# Nanobody substitutions against a Robinsoniella carrier domain

The target is the carrier domain-containing protein of Robinsoniella sp. RHS.

Target sequence: MEGVIGMYERKEIYSIIRNILRTLFGDDYTECDFDSIGENDRIDDLFEVNSIMAIQIIVCFENEMEFELEDEDLTQETVTSLKNLAECYYQRKGNKELT

Starting nanobody (numbered sequentially, like the target): QVQLQESGGGLVQAGGSLRLSCAVSGIDSSKKLVYWYRQAPGKQRELVAIILRKRRTFYADSAKGRFTISRDNTKNTVYLQMDNLKPEDTAVYYCNAFYGLEMYWGQGTQVTVSS

In silico complex, binder last:
Amino acid sequence: MEGVIGMYERKEIYSIIRNILRTLFGDDYTECDFDSIGENDRIDDLFEVNSIMAIQIIVCFENEMEFELEDEDLTQETVTSLKNLAECYYQRKGNKELT
Amino acid sequence: QVQLQESGGGLVQAGGSLRLSCAVSGIDSSKKLVYWYRQAPGKQRELVAIILRKRRTFYADSAKGRFTISRDNTKNTVYLQMDNLKPEDTAVYYCNAFYGLEMYWGQGTQVTVSS
């Protein structure tokens, strides 16, 4: 379902991001409680994330949300926290809703 | 059932080239995020290259300028062209697809670069 009508609630977005992180990092970080990752917890403190892995997180998120961010969003800064990635999505989604 | 099959590995001299293939079945590879990883003996698996749905590509620093990831949608196949190979490129290379919050792995193909 397209996000114009069914914009995700923040709690839903955080759950999606946590599941992506679990999928990508769970085999290497077996002691991590992914469900307890807070919205402001620094993802690059929890996991070893280089620049290509940051891209990987973002594009997995785009795939799950069925919504593409802009090329300028494909940076490590975008994925420093759940909140940052969610805010990036809301900003881009809000802009797309303008006719 | 999603399945990935790597091929094209082998023994090559330093400076040489290899082209790896990842045949994808059970899903349309043009609609999936496909990655190449490698794992050298005694090291953690590392992400090497990404190809996005719109053919945008990204590379690890170790691969830039030497490796090229590409896709042939008619064959449902993703490739990794590896040029100017070095002994440190010796590893098992895996393709991987992200679909439905799951990662699907191939069996891996060995690449050995002799000096």

All structures here are computed, so every effect on binding is a prediction and not a measurement.

## Contacts from CDR2 and CDR3

The first candidate carries R56T, replacing a CDR2 arginine that forms a salt bridge with target Asp71. By the score it is far inferior to the starting design, which remains the baseline. No reliable pose emerges, probably because short, neutral threonine cannot supply the reach or charge of arginine.

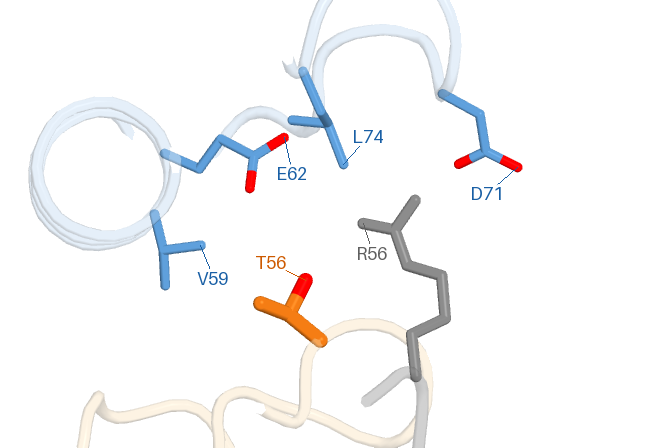
R56T, with the old side chain in gray, the new one in orange, and target Val59, Glu62, Asp71 and Leu74 in blue. The close-ups each come from a single predicted structure, whose polar contacts are dashed; a bond that most other predictions lack is treated as absent in the text.

Y59W enlarges the binder's Tyr59, a CDR2 residue that only grazes target Ile52. The result is inferior by the score. The model cannot place this candidate with confidence, and so faint an original contact does little to explain why.

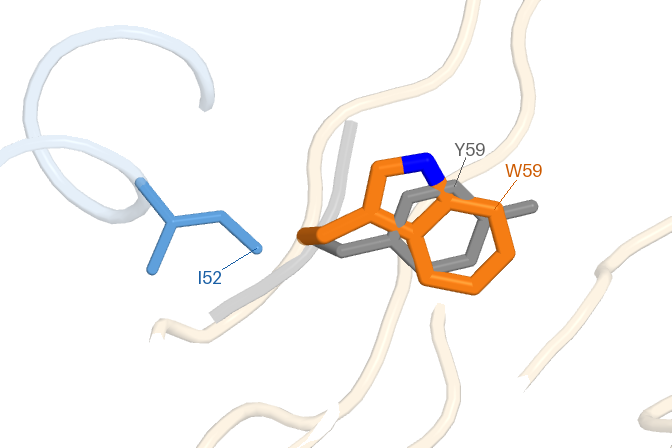
Y59W near target Ile52, with the variant laid onto the earlier design's pose.

In CDR3, Met103 rests against target Thr23 and Leu24, and M103R makes it arginine. This candidate scores as far inferior, with no dependable pose. A large, charged group may be hard to accommodate beside these uncharged side chains.

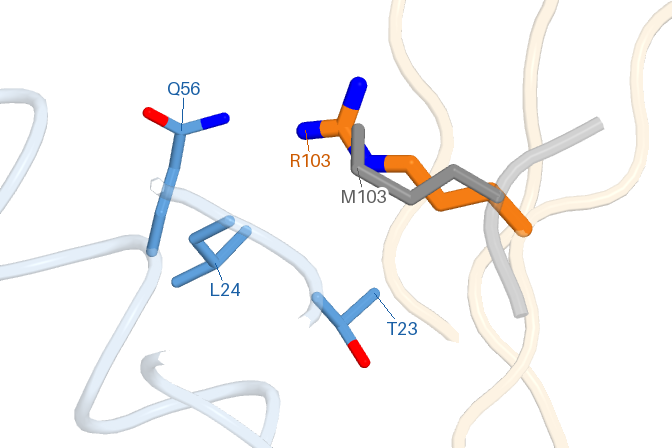
M103R with target Thr23, Leu24 and Gln56.

R56F puts an aromatic ring in place of the binder arginine that pairs with target Asp71. It proves inferior to the baseline, and its placement is uncertain. Neither a small polar residue nor a large hydrophobic one stands in for arginine, which suggests that the positive charge matters.

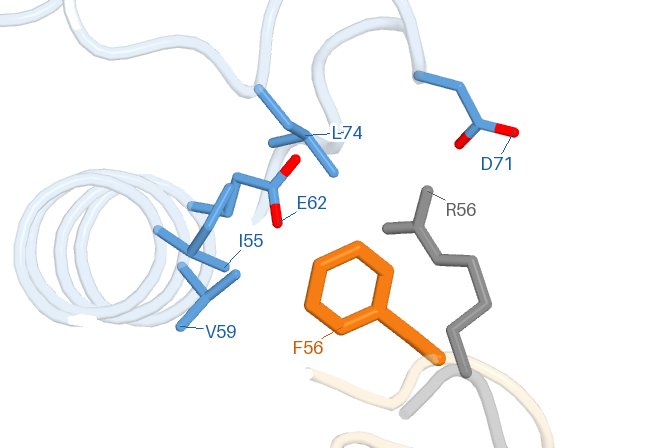
R56F laid onto the earlier design's pose, with target Ile55, Val59, Glu62, Asp71 and Leu74.

Leu101 in CDR3 lies against target Asn19, Ile20 and Glu64, and its backbone hydrogen-bonds to target Thr23. With L101S, the score marks the candidate as inferior. No pose can be trusted. Serine could still make the backbone bond, so the likelier loss is leucine's nonpolar bulk.

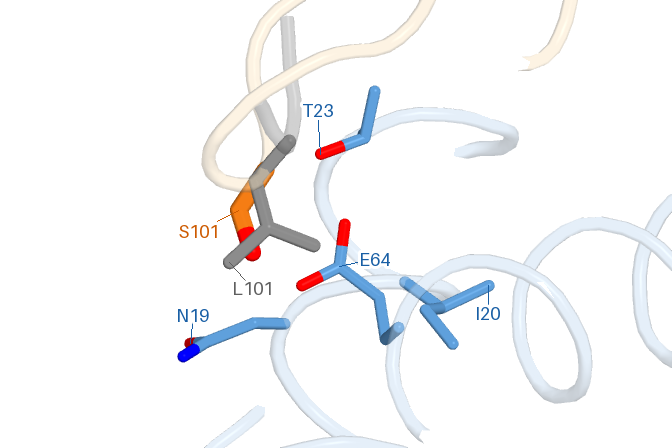
L101S with target Asn19, Ile20, Thr23 and Glu64.

## CDR1 and the margins of the interface

L33I swaps a CDR1 leucine, which touches target Val59, Cys60 and Asn63, for its isomer. The score rates it inferior. Of those three contacts, Ile33 keeps only Val59. Binder Phe98 also loses its packing on target Glu64, although binder Arg53 gains a salt bridge to target Glu62. Isoleucine branches closer to the backbone, and that shape probably covers this stretch of helix less well.

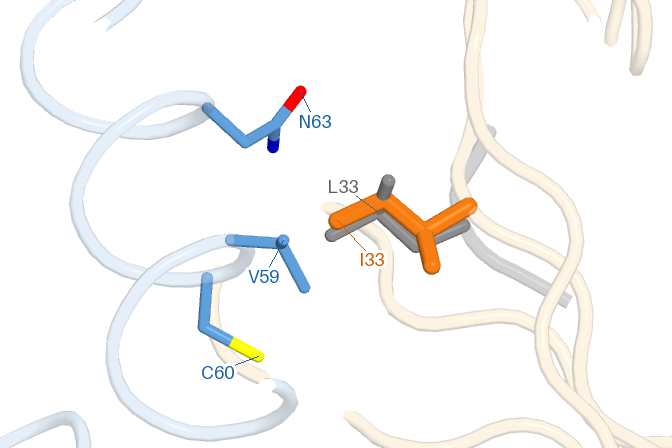
L33I with target Val59, Cys60 and Asn63.

Y59K gives lysine to the binder position that brushes target Ile52. This candidate is also inferior by the score. Lys59 finds no lasting partner, and binder Ile50 loses its packing on target Ile52 and Gln56. Binder Arg53 trades its salt bridge with target Glu68 for contact with target Glu66. Since tryptophan also fares poorly here, tyrosine may help indirectly by supporting the binder's own structure.

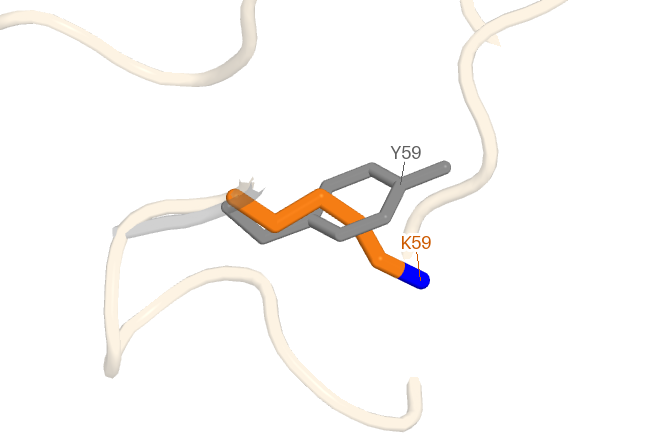
Y59K, with the old binder laid onto the new pose and no target residue close enough to draw.

Gly100 in CDR3 makes only a glancing contact with target Glu64, and G100F adds a ring there. The outcome is inferior to the baseline. Phe100 makes no steady contact, while binder Leu47 and Ile50 part from target Gln56, and binder Phe98 from target Leu24. The bulky ring may shift the loop and the pose without adding anything in return.

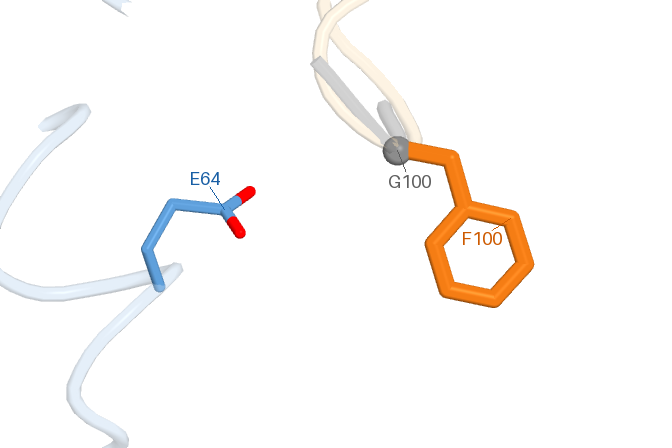
G100F with target Glu64.

## Facing the target's glutamates

F98Y adds a hydroxyl to the CDR3 ring that sits against target Thr23, Leu24, Cys60 and Glu64. It is superior by the score and becomes the baseline. Tyr98 gives up Leu24, keeps the other three contacts and forms a hydrogen bond to Glu64. The likely benefit is that the ring still packs while its tip offers the carboxylate a polar partner.

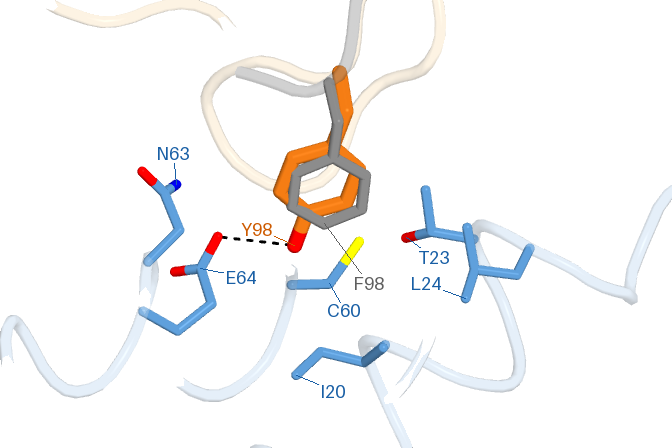
F98Y among target Ile20, Thr23, Leu24, Cys60, Asn63 and Glu64.

R53K exchanges one basic residue for another in CDR2, where Arg53 has a salt bridge to target Glu68. The score finds this candidate superior, so Lys53 is carried forward with Tyr98. The lysine only skims target Asn63, the bridge is gone, and binder Leu33 loses its contact with Asn63. These contacts do not explain the gain, but they caution against assuming that every modeled salt bridge is needed.

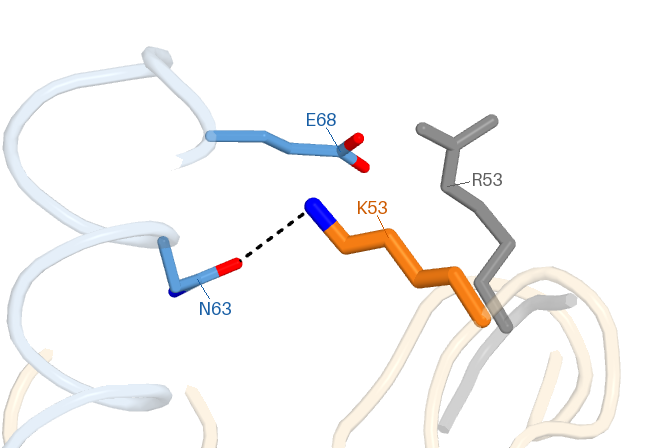
R53K with target Asn63 and Glu68.

L52T shortens the CDR2 leucine that leans on target Val59. Far superior by the score, this candidate takes over as the baseline. Thr52 still touches Val59, and binder Leu33 regains target Asn63. Binder Arg56 leaves target Asp71 and forms salt bridges with both Glu62 and Glu68 of the target. The smaller side chain plausibly lets CDR2 settle so that the arginine reaches two acids, which would put much of the benefit at a neighboring residue.

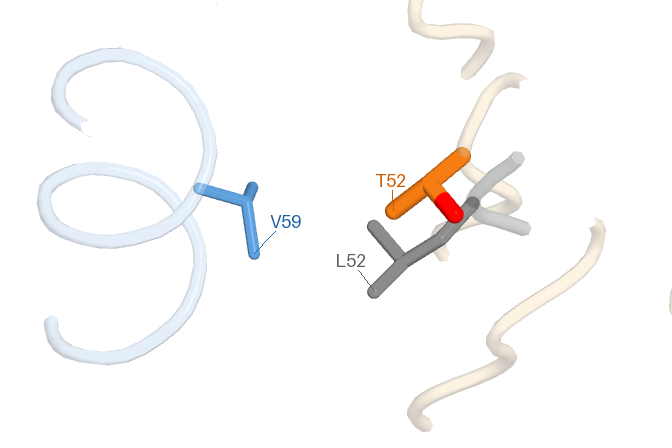
L52T beside target Val59.

## Along the CDR3 loop

In this baseline, binder Gly100 has no steady contact with the target, and G100D makes it aspartate. The two designs are about level by the score, so glycine stays. Asp100 has no lasting partner either. The position seems to tolerate a small polar side chain better than a large ring, with no contact gained from either.

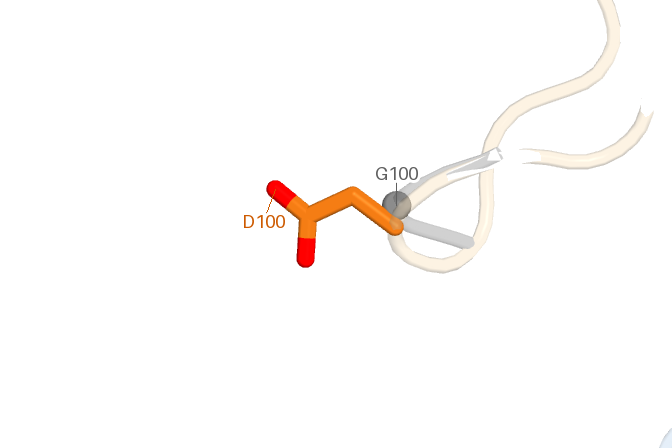
G100D, with no target residue close enough to draw.

Y98V replaces the binder tyrosine that packs against target Thr23 and Cys60 and hydrogen-bonds to target Glu64. The score judges it inferior. Val98 retains only a faint touch on Thr23. Taken with F98Y, this suggests that the ring provides the reach and packing, and the hydroxyl adds to them.

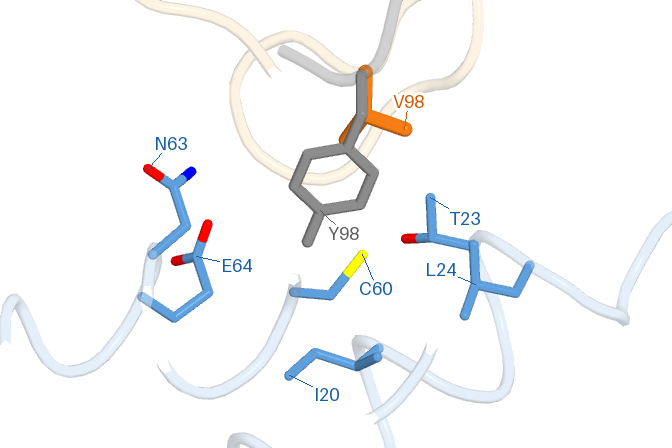
Y98V among target Ile20, Thr23, Leu24, Cys60, Asn63 and Glu64.

M103Q alters the binder methionine lying on target Thr23 and Leu24. Its score is essentially unchanged, and the baseline keeps methionine. Gln103 loses Leu24 but still packs on Thr23 and hydrogen-bonds to its backbone, perhaps an even trade. Arginine, tried on the starting design, may have been too long or too charged, since a neutral polar residue of methionine's size is tolerated.

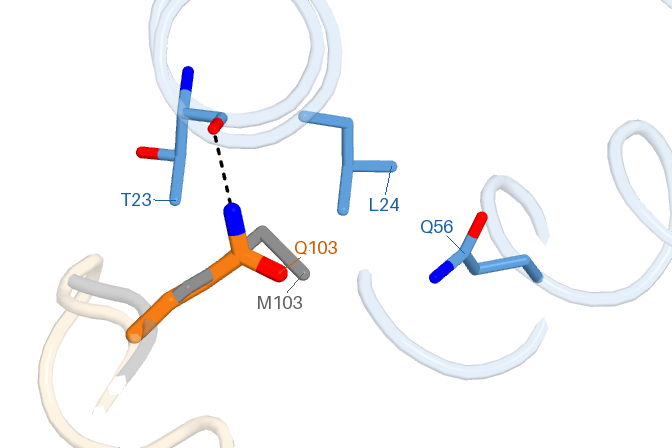
M103Q with target Thr23, Leu24 and Gln56.

## CDR2 against the hydrophobic patch

Binder Ile50 contacts target Ile52, Ile55 and Gln56, and I50V trims it by one carbon. By the score, the candidate is far inferior. Val50 reaches only Ile52, and a renewed salt bridge from binder Arg56 to target Asp71 does not make up the difference. The missing methyl group probably leaves a gap in closely fitted packing.

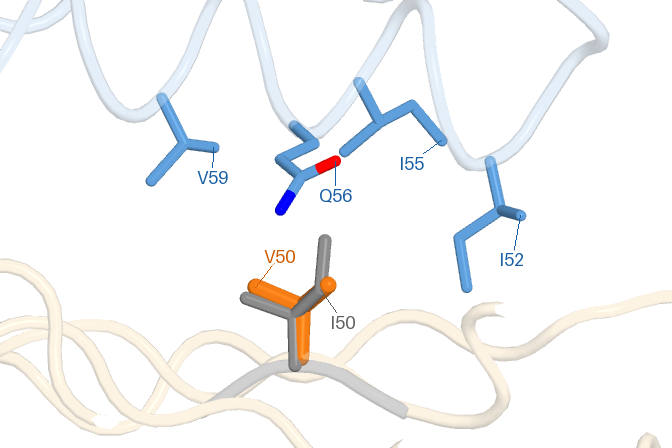
I50V with target Ile52, Ile55, Gln56 and Val59.

F58L substitutes leucine for the CDR2 phenylalanine that covers target Ile55 and Leu74. This leaves the candidate far inferior to the baseline. Leu58 just brushes target Val59 and Leu74, and binder Ile50 also loses target Ile55. Hydrophobicity alone seems insufficient where a broad, flat ring spans the patch.

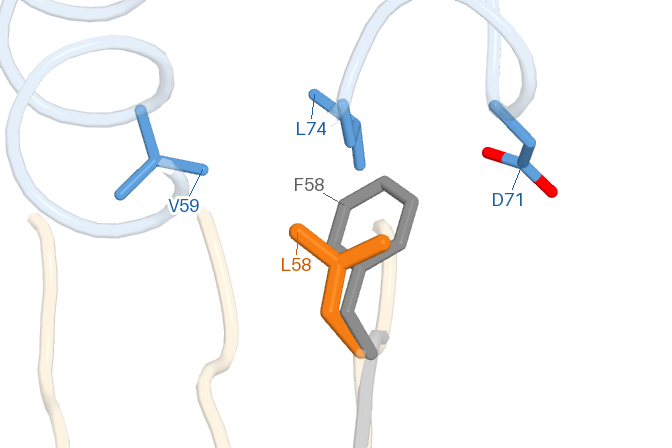
F58L with target Val59, Asp71 and Leu74, the old binder laid onto the new pose.

## The whole complex

The best design combines F98Y, R53K and L52T. It is far superior to the start by the score, and its interface is predicted with confidence.

Its sequence is: QVQLQESGGGLVQAGGSLRLSCAVSGIDSSKKLVYWYRQAPGKQRELVAIITKKRRTFYADSAKGRFTISRDNTKNTVYLQMDNLKPEDTAVYYCNAYYGLEMYWGQGTQVTVSS

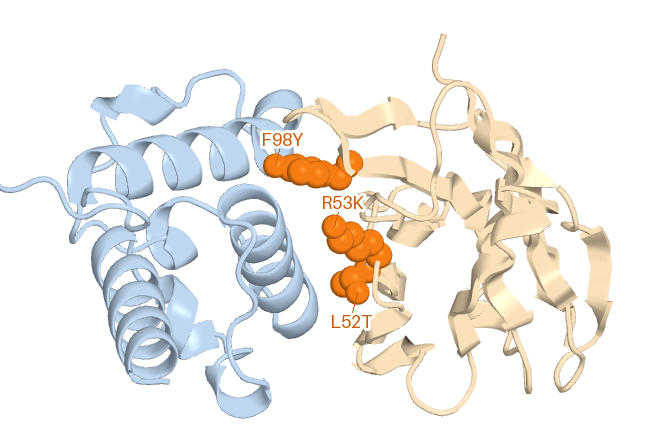
The final complex, with the target in pale blue, the binder in pale orange and the side chains that differ from the start as orange spheres.

## What this target wants

The predictions favor close nonpolar packing on the target helix carrying Ile52, Ile55, Gln56 and Val59, and on nearby Leu74. On the binder, that means isoleucine at 50, phenylalanine at 58 and leucine at 33. Binder Tyr35, Tyr37, Leu47 and Ala60 also meet this helix, though their importance is untested.

Toward the target's acidic residues, the models favor binder Arg56, which pairs with Glu62 and Glu68 once the smaller threonine occupies binder position 52. Lysine is preferred to arginine at binder position 53, for reasons the contacts leave open.

In CDR3, they favor Tyr98, which both packs and hydrogen-bonds to target Glu64, and Leu101 against target Asn19 and Ile20. Methionine and glutamine serve about equally at 103, as do glycine and aspartate at 100.

The binder changes predicted to hurt are shrinking residues 50, 58, 98 or 101, moving the branch at 33, removing the charge at 56, and putting arginine at 103, phenylalanine at 100, or tryptophan or lysine at 59. Even a conservative substitution can be costly where the modeled fit is close.